Researcher: What sort of surface does this 94-residue minibinder cover on its target, a DUF7716 domain-containing protein from Bacillota?

Target: MGKLIELREVLLNATDFNWEDSLFLSSSEKWSLSSQCFLFNLDDLEDDEDLPKFAIDSDFIYVLSMADVQDIVDNAQQQLLKCSELELFQAFHYYIKNDAFISFT

Starting binder: SEEEQREELVRLFEEFRDILEERGVPAAVKLRYLKFRDDVRHMFRRVEDPEERKELLEELADEFEDIMRRRGASEEEIRLFREFREKLREVLAR

Computed backbone of the complex, before any changes:
Amino acid sequence: MGKLIELREVLLNATDFNWEDSLFLSSSEKWSLSSQCFLFNLDDLEDDEDLPKFAIDSDFIYVLSMADVQDIVDNAQQQLLKCSELELFQAFHYYIKNDAFISFT
Amino acid sequence: SEEEQREELVRLFEEFRDILEERGVPAAVKLRYLKFRDDVRHMFRRVEDPEERKELLEELADEFEDIMRRRGASEEEIRLFREFREKLREVLAR
Repeated sequence: MGKLIELREVLLNATDFNWEDSLFLSSSEKWSLSSQCFLFNLDDLEDDEDLPKFAIDSDFIYVLSMADVQDIVDNAQQQLLKCSELELFQAFHYYIKNDAFISFT
Repeated sequence: SEEEQREELVRLFEEFRDILEERGVPAAVKLRYLKFRDDVRHMFRRVEDPEERKELLEELADEFEDIMRRRGASEEEIRLFREFREKLREVLAR
């Protein structure tokens, strides 16, 4: 089964992850930097599968593609010389709520 | 402008999302629709060539349409998706 990692790890190291994967977070919690993430390539699903088994078993939901996460992180880092994990999370949260990149100015 | 295109894409994706909700499509279809939406938005931001945009849109849309069919989408749902798909083509061609 897929490995759980903290959201901060995904945001701080976004380019280390495969852009083709989809990011899943638990629907049972309010998301934070400490939230557990599951990464999965939806192309690996069998034809009769709706979701990865782990996502079903643990109430994980699709949040964003890793391609978008990488774009969010890149955008934030172009705006701030020293972009903290907190600012990366703000950018991530803003994008999910607004379908747009955050502006730090 | 690209801002107007982006805003129109947002509107179109919300409109079709509402159609899927009203039709009561399976949860798996709604999940793959969100992925399709995100992939199109990503492609629009990263690909500037209109011809390449067309090719990538068709590939992404074909994939989602196949998922709809495998999940038992009615001919009416496929027709509605194809109408929506044509609107996306028009926005990306501007």

Modeller: An acidic surface with a hydrophobic patch at target Leu42, Leu51 and Tyr62. The binder's second helix crosses the patch and reaches target Asp68 and Asp71, while its third meets an acidic loop. All structures and binding outcomes here are computed, not measured. Each binder mutant is compared with the baseline, the best design so far.

Researcher: How does Asp38Ile change affinity for the target?

Modeller: It is predicted to lower it sharply. Binder Asp38, midway along the second helix, packs against and hydrogen-bonds to target Tyr62. Isoleucine's side chain cannot form that bond, and the mutant has no reliable placement.

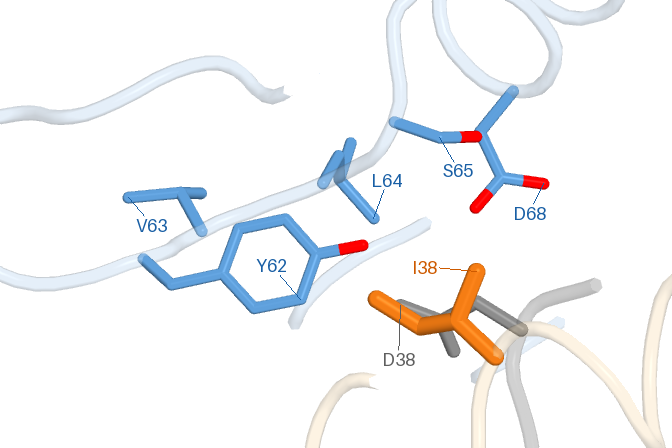
Asp38Ile, with the old side chain gray, the new one orange, and target residues including Tyr62 and Asp68 blue. Throughout, dashed lines are the polar contacts of just the one model drawn; some don't hold up in repeat predictions, and the text doesn't count them.

Researcher: What happens to binding in the Arg71Lys mutant?

Modeller: Predicted binding stays about level. In the third helix, binder Arg71 forms a salt bridge with target Asp50 and a hydrogen bond to target Glu49's backbone. Lysine only grazes that loop, though binder Arg41 gains packing against target Asp99. The baseline stands.

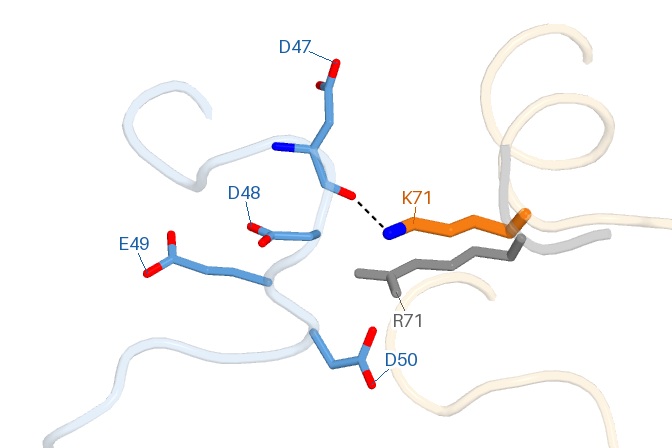
Arg71Lys beside target Asp47, Glu49 and Asp50.

Researcher: Is Asp38Met favourable or unfavourable for binding?

Modeller: Strongly unfavourable in the prediction, with no dependable bound structure. Methionine is flexible and unbranched, but cannot reproduce the carboxylate's hydrogen bond to target Tyr62.

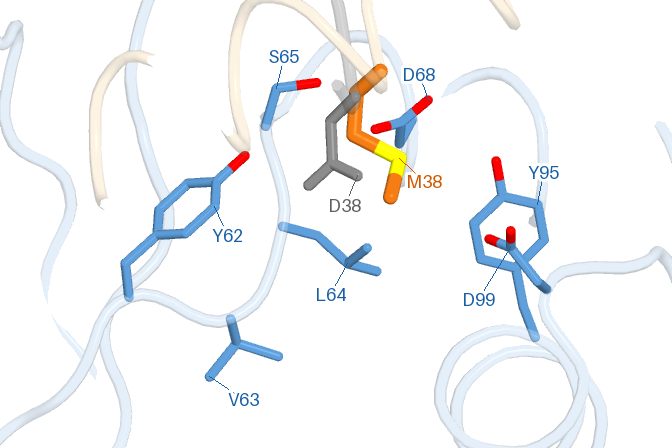
Asp38Met near target Tyr62, Ser65 and Asp68.

Researcher: Is Asp38Tyr a neutral change?

Modeller: No, it is predicted to be very detrimental. The binder's placement becomes uncertain. Tyrosine can hydrogen-bond, but its large ring may not fit where aspartate meets target Tyr62.

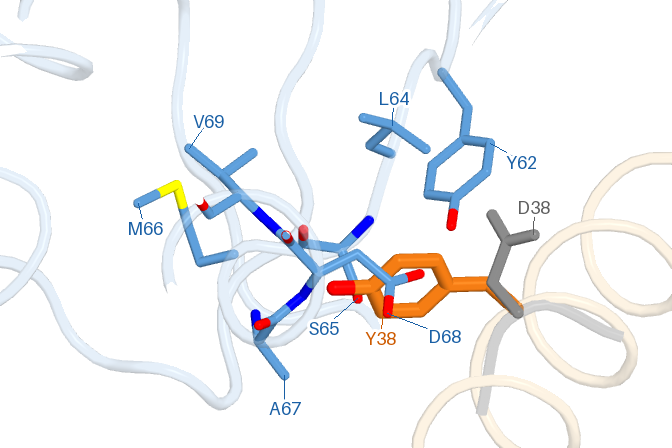
Asp38Tyr laid onto the baseline pose, near target Tyr62, Ser65 and Asp68.

Researcher: What's the binding outcome of Lys35His with Arg46Ser?

Modeller: A predicted reduction. On the second helix, Lys35 rests against target Leu42 and Arg46 pairs with target Asp71. Serine cannot keep that salt bridge, but with two mutations and an uncertain complex, neither can be singled out.

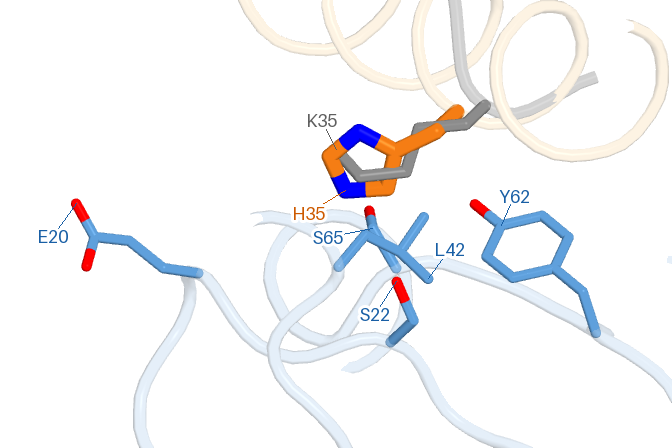
Lys35His near target Glu20, Leu42 and Tyr62.

Researcher: Does Asp38Asn reduce affinity?

Modeller: Yes, predicted affinity decreases, though less than with the other replacements here. Asparagine keeps aspartate's size and removes a like charge near target Asp68, yet gives no trustworthy pose. The carboxylate itself may suit target Tyr62.

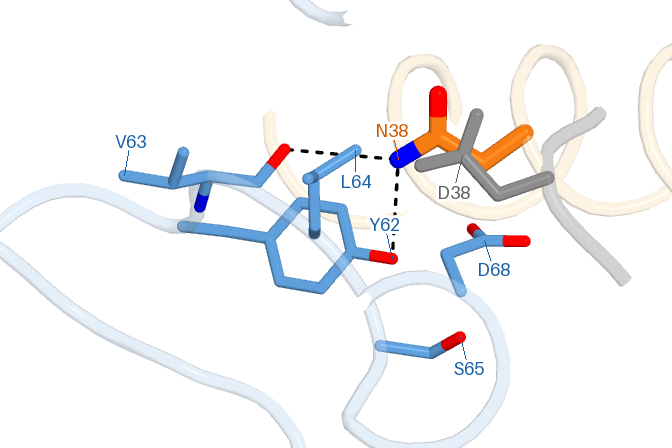
Asp38Asn near target Tyr62 and Asp68.

Researcher: How does Leu34Trp with Arg45Ser change affinity?

Modeller: Modelled affinity falls steeply, and the docking is unclear. On the second helix, Leu34 lies against target Tyr62, while Arg45 bridges target Asp68 and Asp71 and touches target Tyr95 and Phe101. Tryptophan's bulk, serine's lack of reach and charge, or both could be responsible.

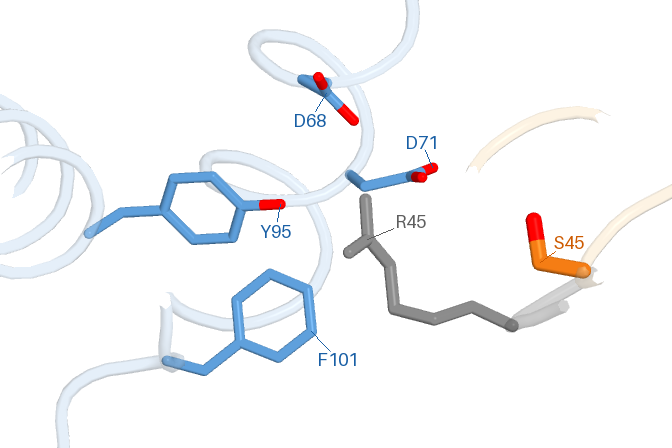
Arg45Ser among target Asp68, Asp71, Tyr95 and Phe101.

Researcher: What happens to binding with Arg32His?

Modeller: It is predicted to rise greatly, making this the new baseline. Both side chains pack against target Leu42, but the start of the second helix now grips better: binder Ala27 and Ala28 gain backbone hydrogen bonds to target Asp50, and Ala27 meets target Leu51. Binder Arg71 loses its salt bridge to target Asp50. The compact ring may let the helix settle closer.

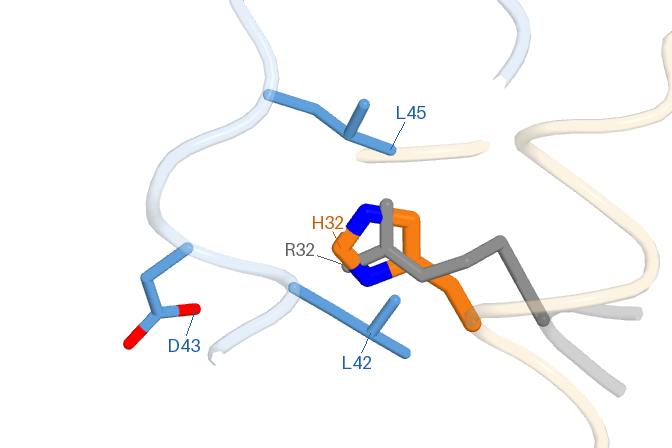
Arg32His beside target Leu42, Asp43 and Leu45.

Researcher: Is Leu34Arg with Asp38Glu favourable or unfavourable?

Modeller: Very unfavourable, as computed. Arginine still touches target Tyr62 and adds hydrogen bonds to the target backbone. Glutamate keeps aspartate's bonds to target Tyr62 and Ser65. However, binder Arg6 and Val10 lose target Asp99, and binder Ala27 loses its bond to target Asp50, so the longer side chains may disturb the wider fit.

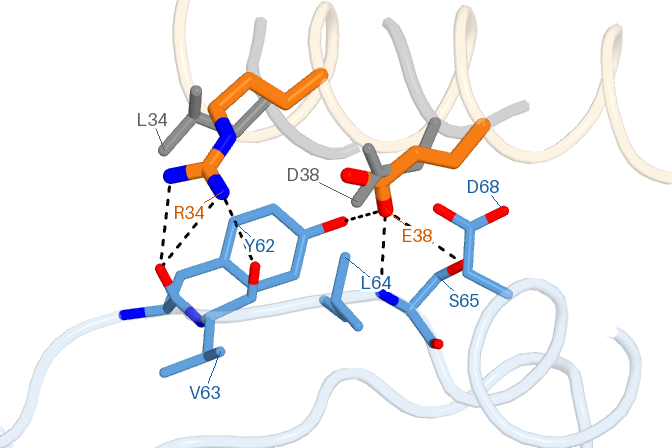
Leu34Arg and Asp38Glu near target Tyr62, Val63 and Ser65.

Researcher: Is Ile67Phe neutral as far as binding goes?

Modeller: No, the predicted loss is large. Neither residue at this third-helix position steadily touches the target, yet binder Asp38 loses contact with target Ser65, and binder Arg45 loses packing against target Asp71. The larger ring may alter how the binder's helices sit together.

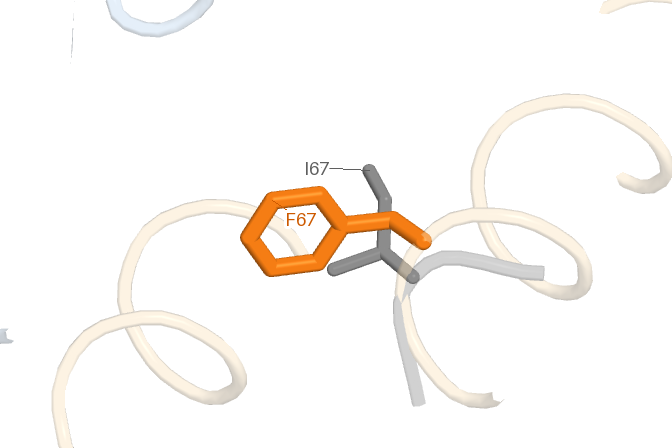
Ile67Phe, with no target residue close enough to draw.

Researcher: What's the binding outcome of Glu14Ser?

Modeller: A predicted improvement, which joins the baseline. Neither glutamate nor serine at this first-helix position makes lasting target contact, so contacts don't explain it. Removing a negative charge might ease repulsion from the acidic target.

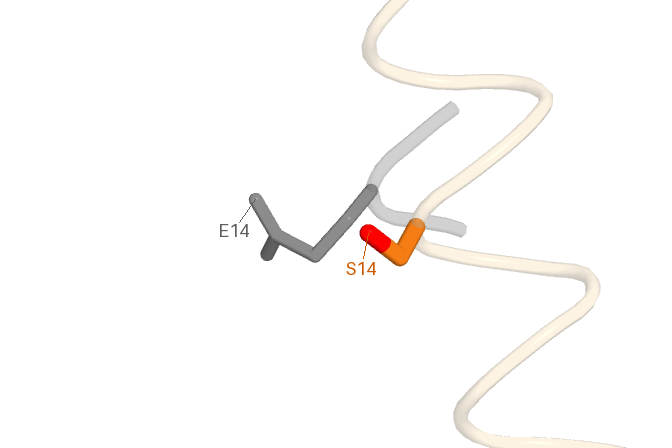
Glu14Ser, with no target residue close enough to draw.

Researcher: Does Pro26Asn with Leu34Val reduce affinity?

Modeller: Yes, computed affinity drops heavily, without a well-defined complex. Binder Pro26, in the loop before the second helix, only brushes target Asp50, while binder Leu34 packs against target Tyr62. A looser loop or valine's shorter reach could each contribute.

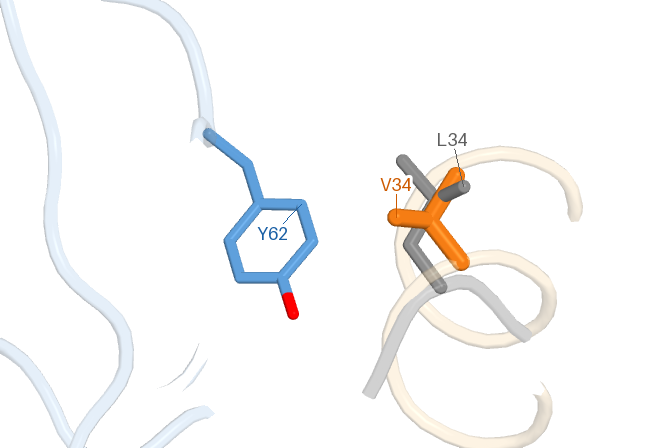
Leu34Val beside target Tyr62.

Researcher: How does Val10Lys with Asp38Trp change affinity?

Modeller: It is expected to lower it greatly, leaving the pose uncertain. Val10, on the binder's first helix, touches target Asp99, and binder Asp38 bonds to target Tyr62 and Ser65. A poor fit for tryptophan would match the earlier substitutions, but lysine's share is unknown.

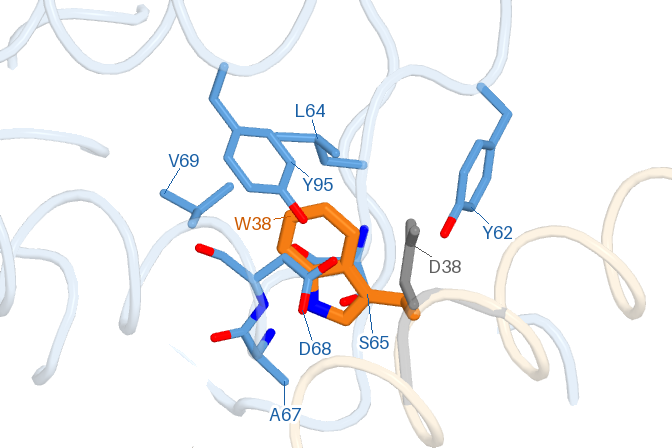
Asp38Trp laid onto the baseline pose, near target Tyr62, Ser65 and Asp68.

Researcher: What happens with Arg71Lys on the present baseline?

Modeller: Predicted binding goes down sharply. Binder Arg71 now hydrogen-bonds to the backbone of target Glu46, Asp47 and Glu49. Lysine misses the first of those, and binder Ala27 and Ala28 lose their bonds to target Asp50. A once neutral mutation is now costly, perhaps because this arrangement needs arginine's broad, forked tip.

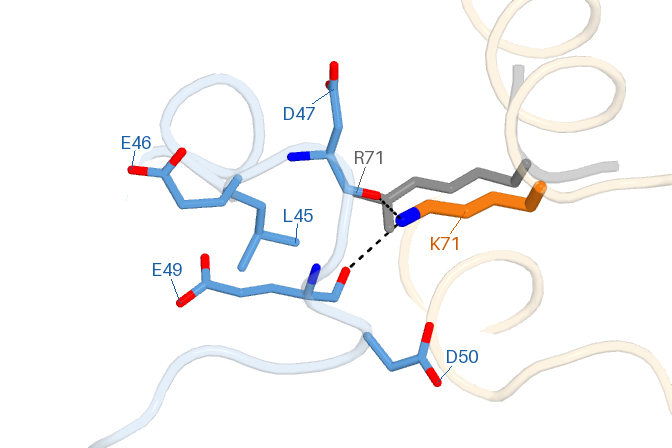
Arg71Lys beside target Glu46, Asp47 and Glu49.

Researcher: Is Lys35Tyr with Arg45Lys favourable or unfavourable?

Modeller: Highly unfavourable in the model. Tyrosine keeps target Leu42 and trades target Glu20 for target Tyr62 and Asp50. Lysine at 45 retains target Asp71 but loses target Asp68, Tyr95 and Phe101. The whole binder also shifts, and either mutation could drive the loss.

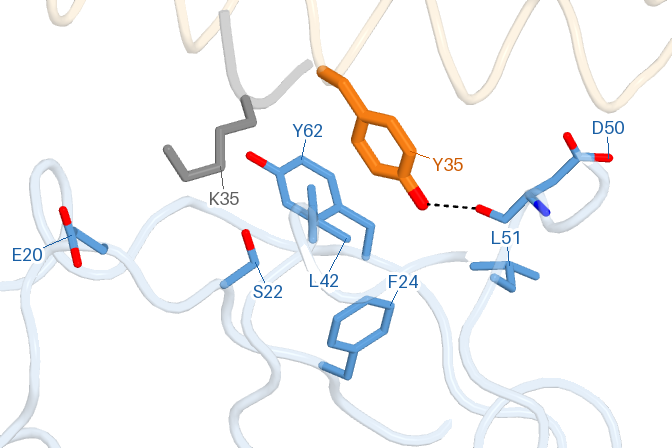
Lys35Tyr among target Glu20, Leu42, Asp50 and Tyr62.

Researcher: Is Arg37Leu with Arg41Gln a neutral change?

Modeller: No, it is modelled as very detrimental. On the second helix, Arg37 skims target Tyr62, whereas leucine makes no steady contact. Glutamine gives up binder Arg41's salt bridge to target Asp99, and binder Val10 and Ala27 lose contacts too. The two mutations' effects cannot be separated.

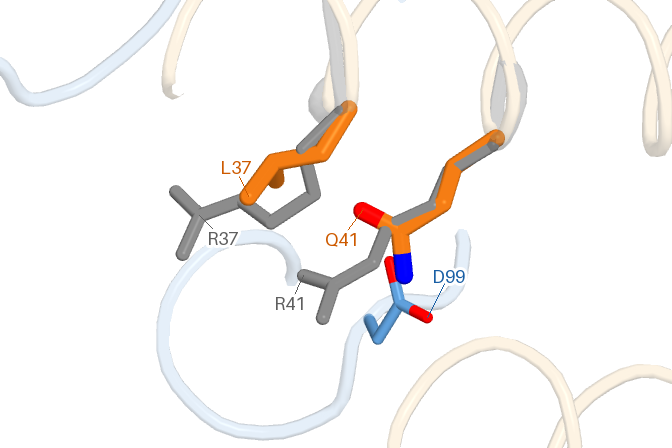
Arg37Leu and Arg41Gln with target Asp99, the old binder laid onto the new pose.

Researcher: What's the binding outcome of Arg41Met with Glu63Lys?

Modeller: A predicted improvement, and both enter the baseline. Methionine gives up the salt bridge to target Asp99 and only grazes target Asp68 and Tyr95. On the third helix, Glu63 has no steady contact, whereas lysine pairs with target Asp43. That charge reversal plausibly helps, although no mutant isolates it.

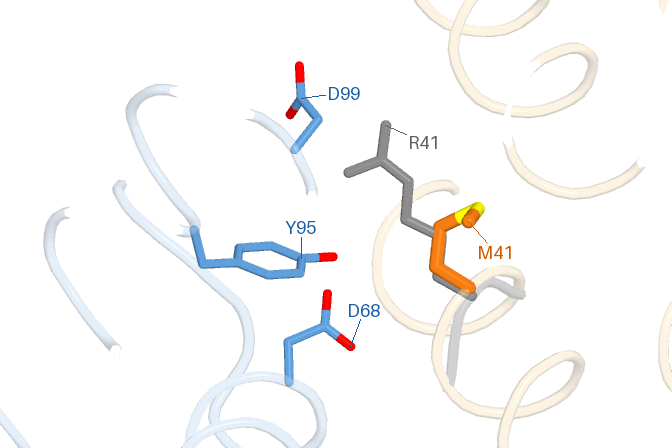
Arg41Met near target Asp68, Tyr95 and Asp99.

Researcher: Does His32Leu reduce affinity?

Modeller: Yes, predicted affinity decreases greatly. Leucine still packs against target Leu42, but binder Ala27 and Ala28 lose hydrogen bonds to target Asp50, and Ala27 leaves target Leu51. Since arginine also fares worse here, histidine's shape or polarity seems to matter beyond simple packing.

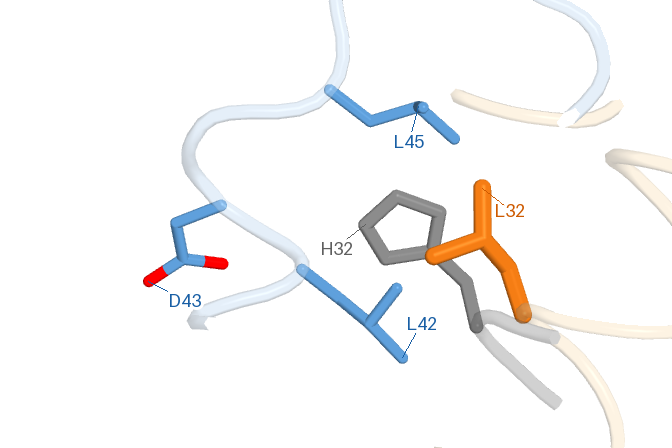
His32Leu beside target Leu42, Asp43 and Leu45.

Researcher: How does Leu31Ile change affinity?

Modeller: Predicted affinity is about unchanged, so the baseline stays. On the second helix, Leu31 nestles among target Phe24, Leu42, Leu51 and Tyr62, and isoleucine keeps all but the first. Binder Ala27 and Ala28 lose some contacts, while binder Lys35 gains target Tyr62. Similar losses accompany large drops elsewhere, so they alone don't decide the outcome.

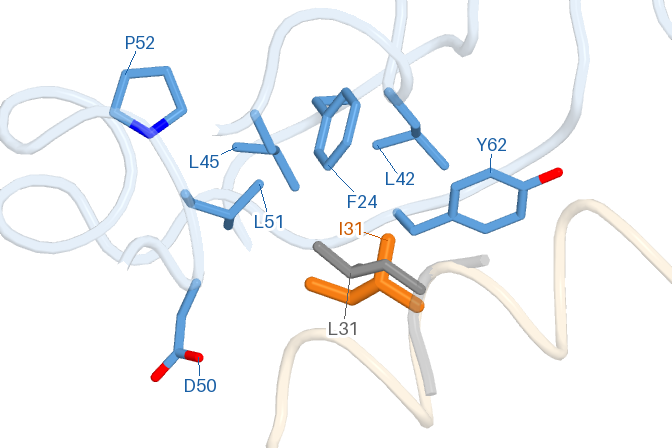
Leu31Ile among target Phe24, Leu42, Leu51 and Tyr62.

Researcher: Which design is best overall?

Modeller: The one carrying Glu14Ser, Arg32His, Arg41Met and Glu63Lys, predicted to bind far better than the start.

Its sequence: SEEEQREELVRLFSEFRDILEERGVPAAVKLHYLKFRDDVMHMFRRVEDPEERKELLEELADKFEDIMRRRGASEEEIRLFREFREKLREVLAR

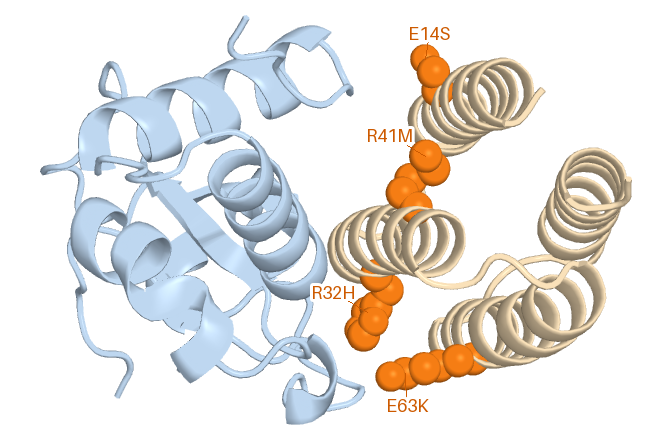
The final complex, with the target pale blue, the binder pale orange and side chains that differ from the start as orange spheres.

Researcher: What does this target want from a binder?

Modeller: The predictions favour a helix that covers the hydrophobic patch with leucine or isoleucine at binder position 31 and histidine at 32, its Ala27 and Ala28 backbone meeting target Asp50. They favour aspartate at 38, bonding to target Tyr62 and Ser65 despite the nearby like charge. Binder Leu34, Lys35, Arg45 and Arg46 look worth keeping, though they change only in double mutants.

Around that core, they favour positive side chains: binder Arg45 and Arg46 facing target Asp68, Asp71 and Asp74, binder Arg71 on the acidic loop's backbone, and probably binder Lys63 facing target Asp43. Serine does better than glutamate at 14, and the salt bridge from 41 is dispensable, at least with lysine at 63. The predictions argue against hydrophobic or bulky residues at 38, phenylalanine at 67, and treating lysine as interchangeable with arginine.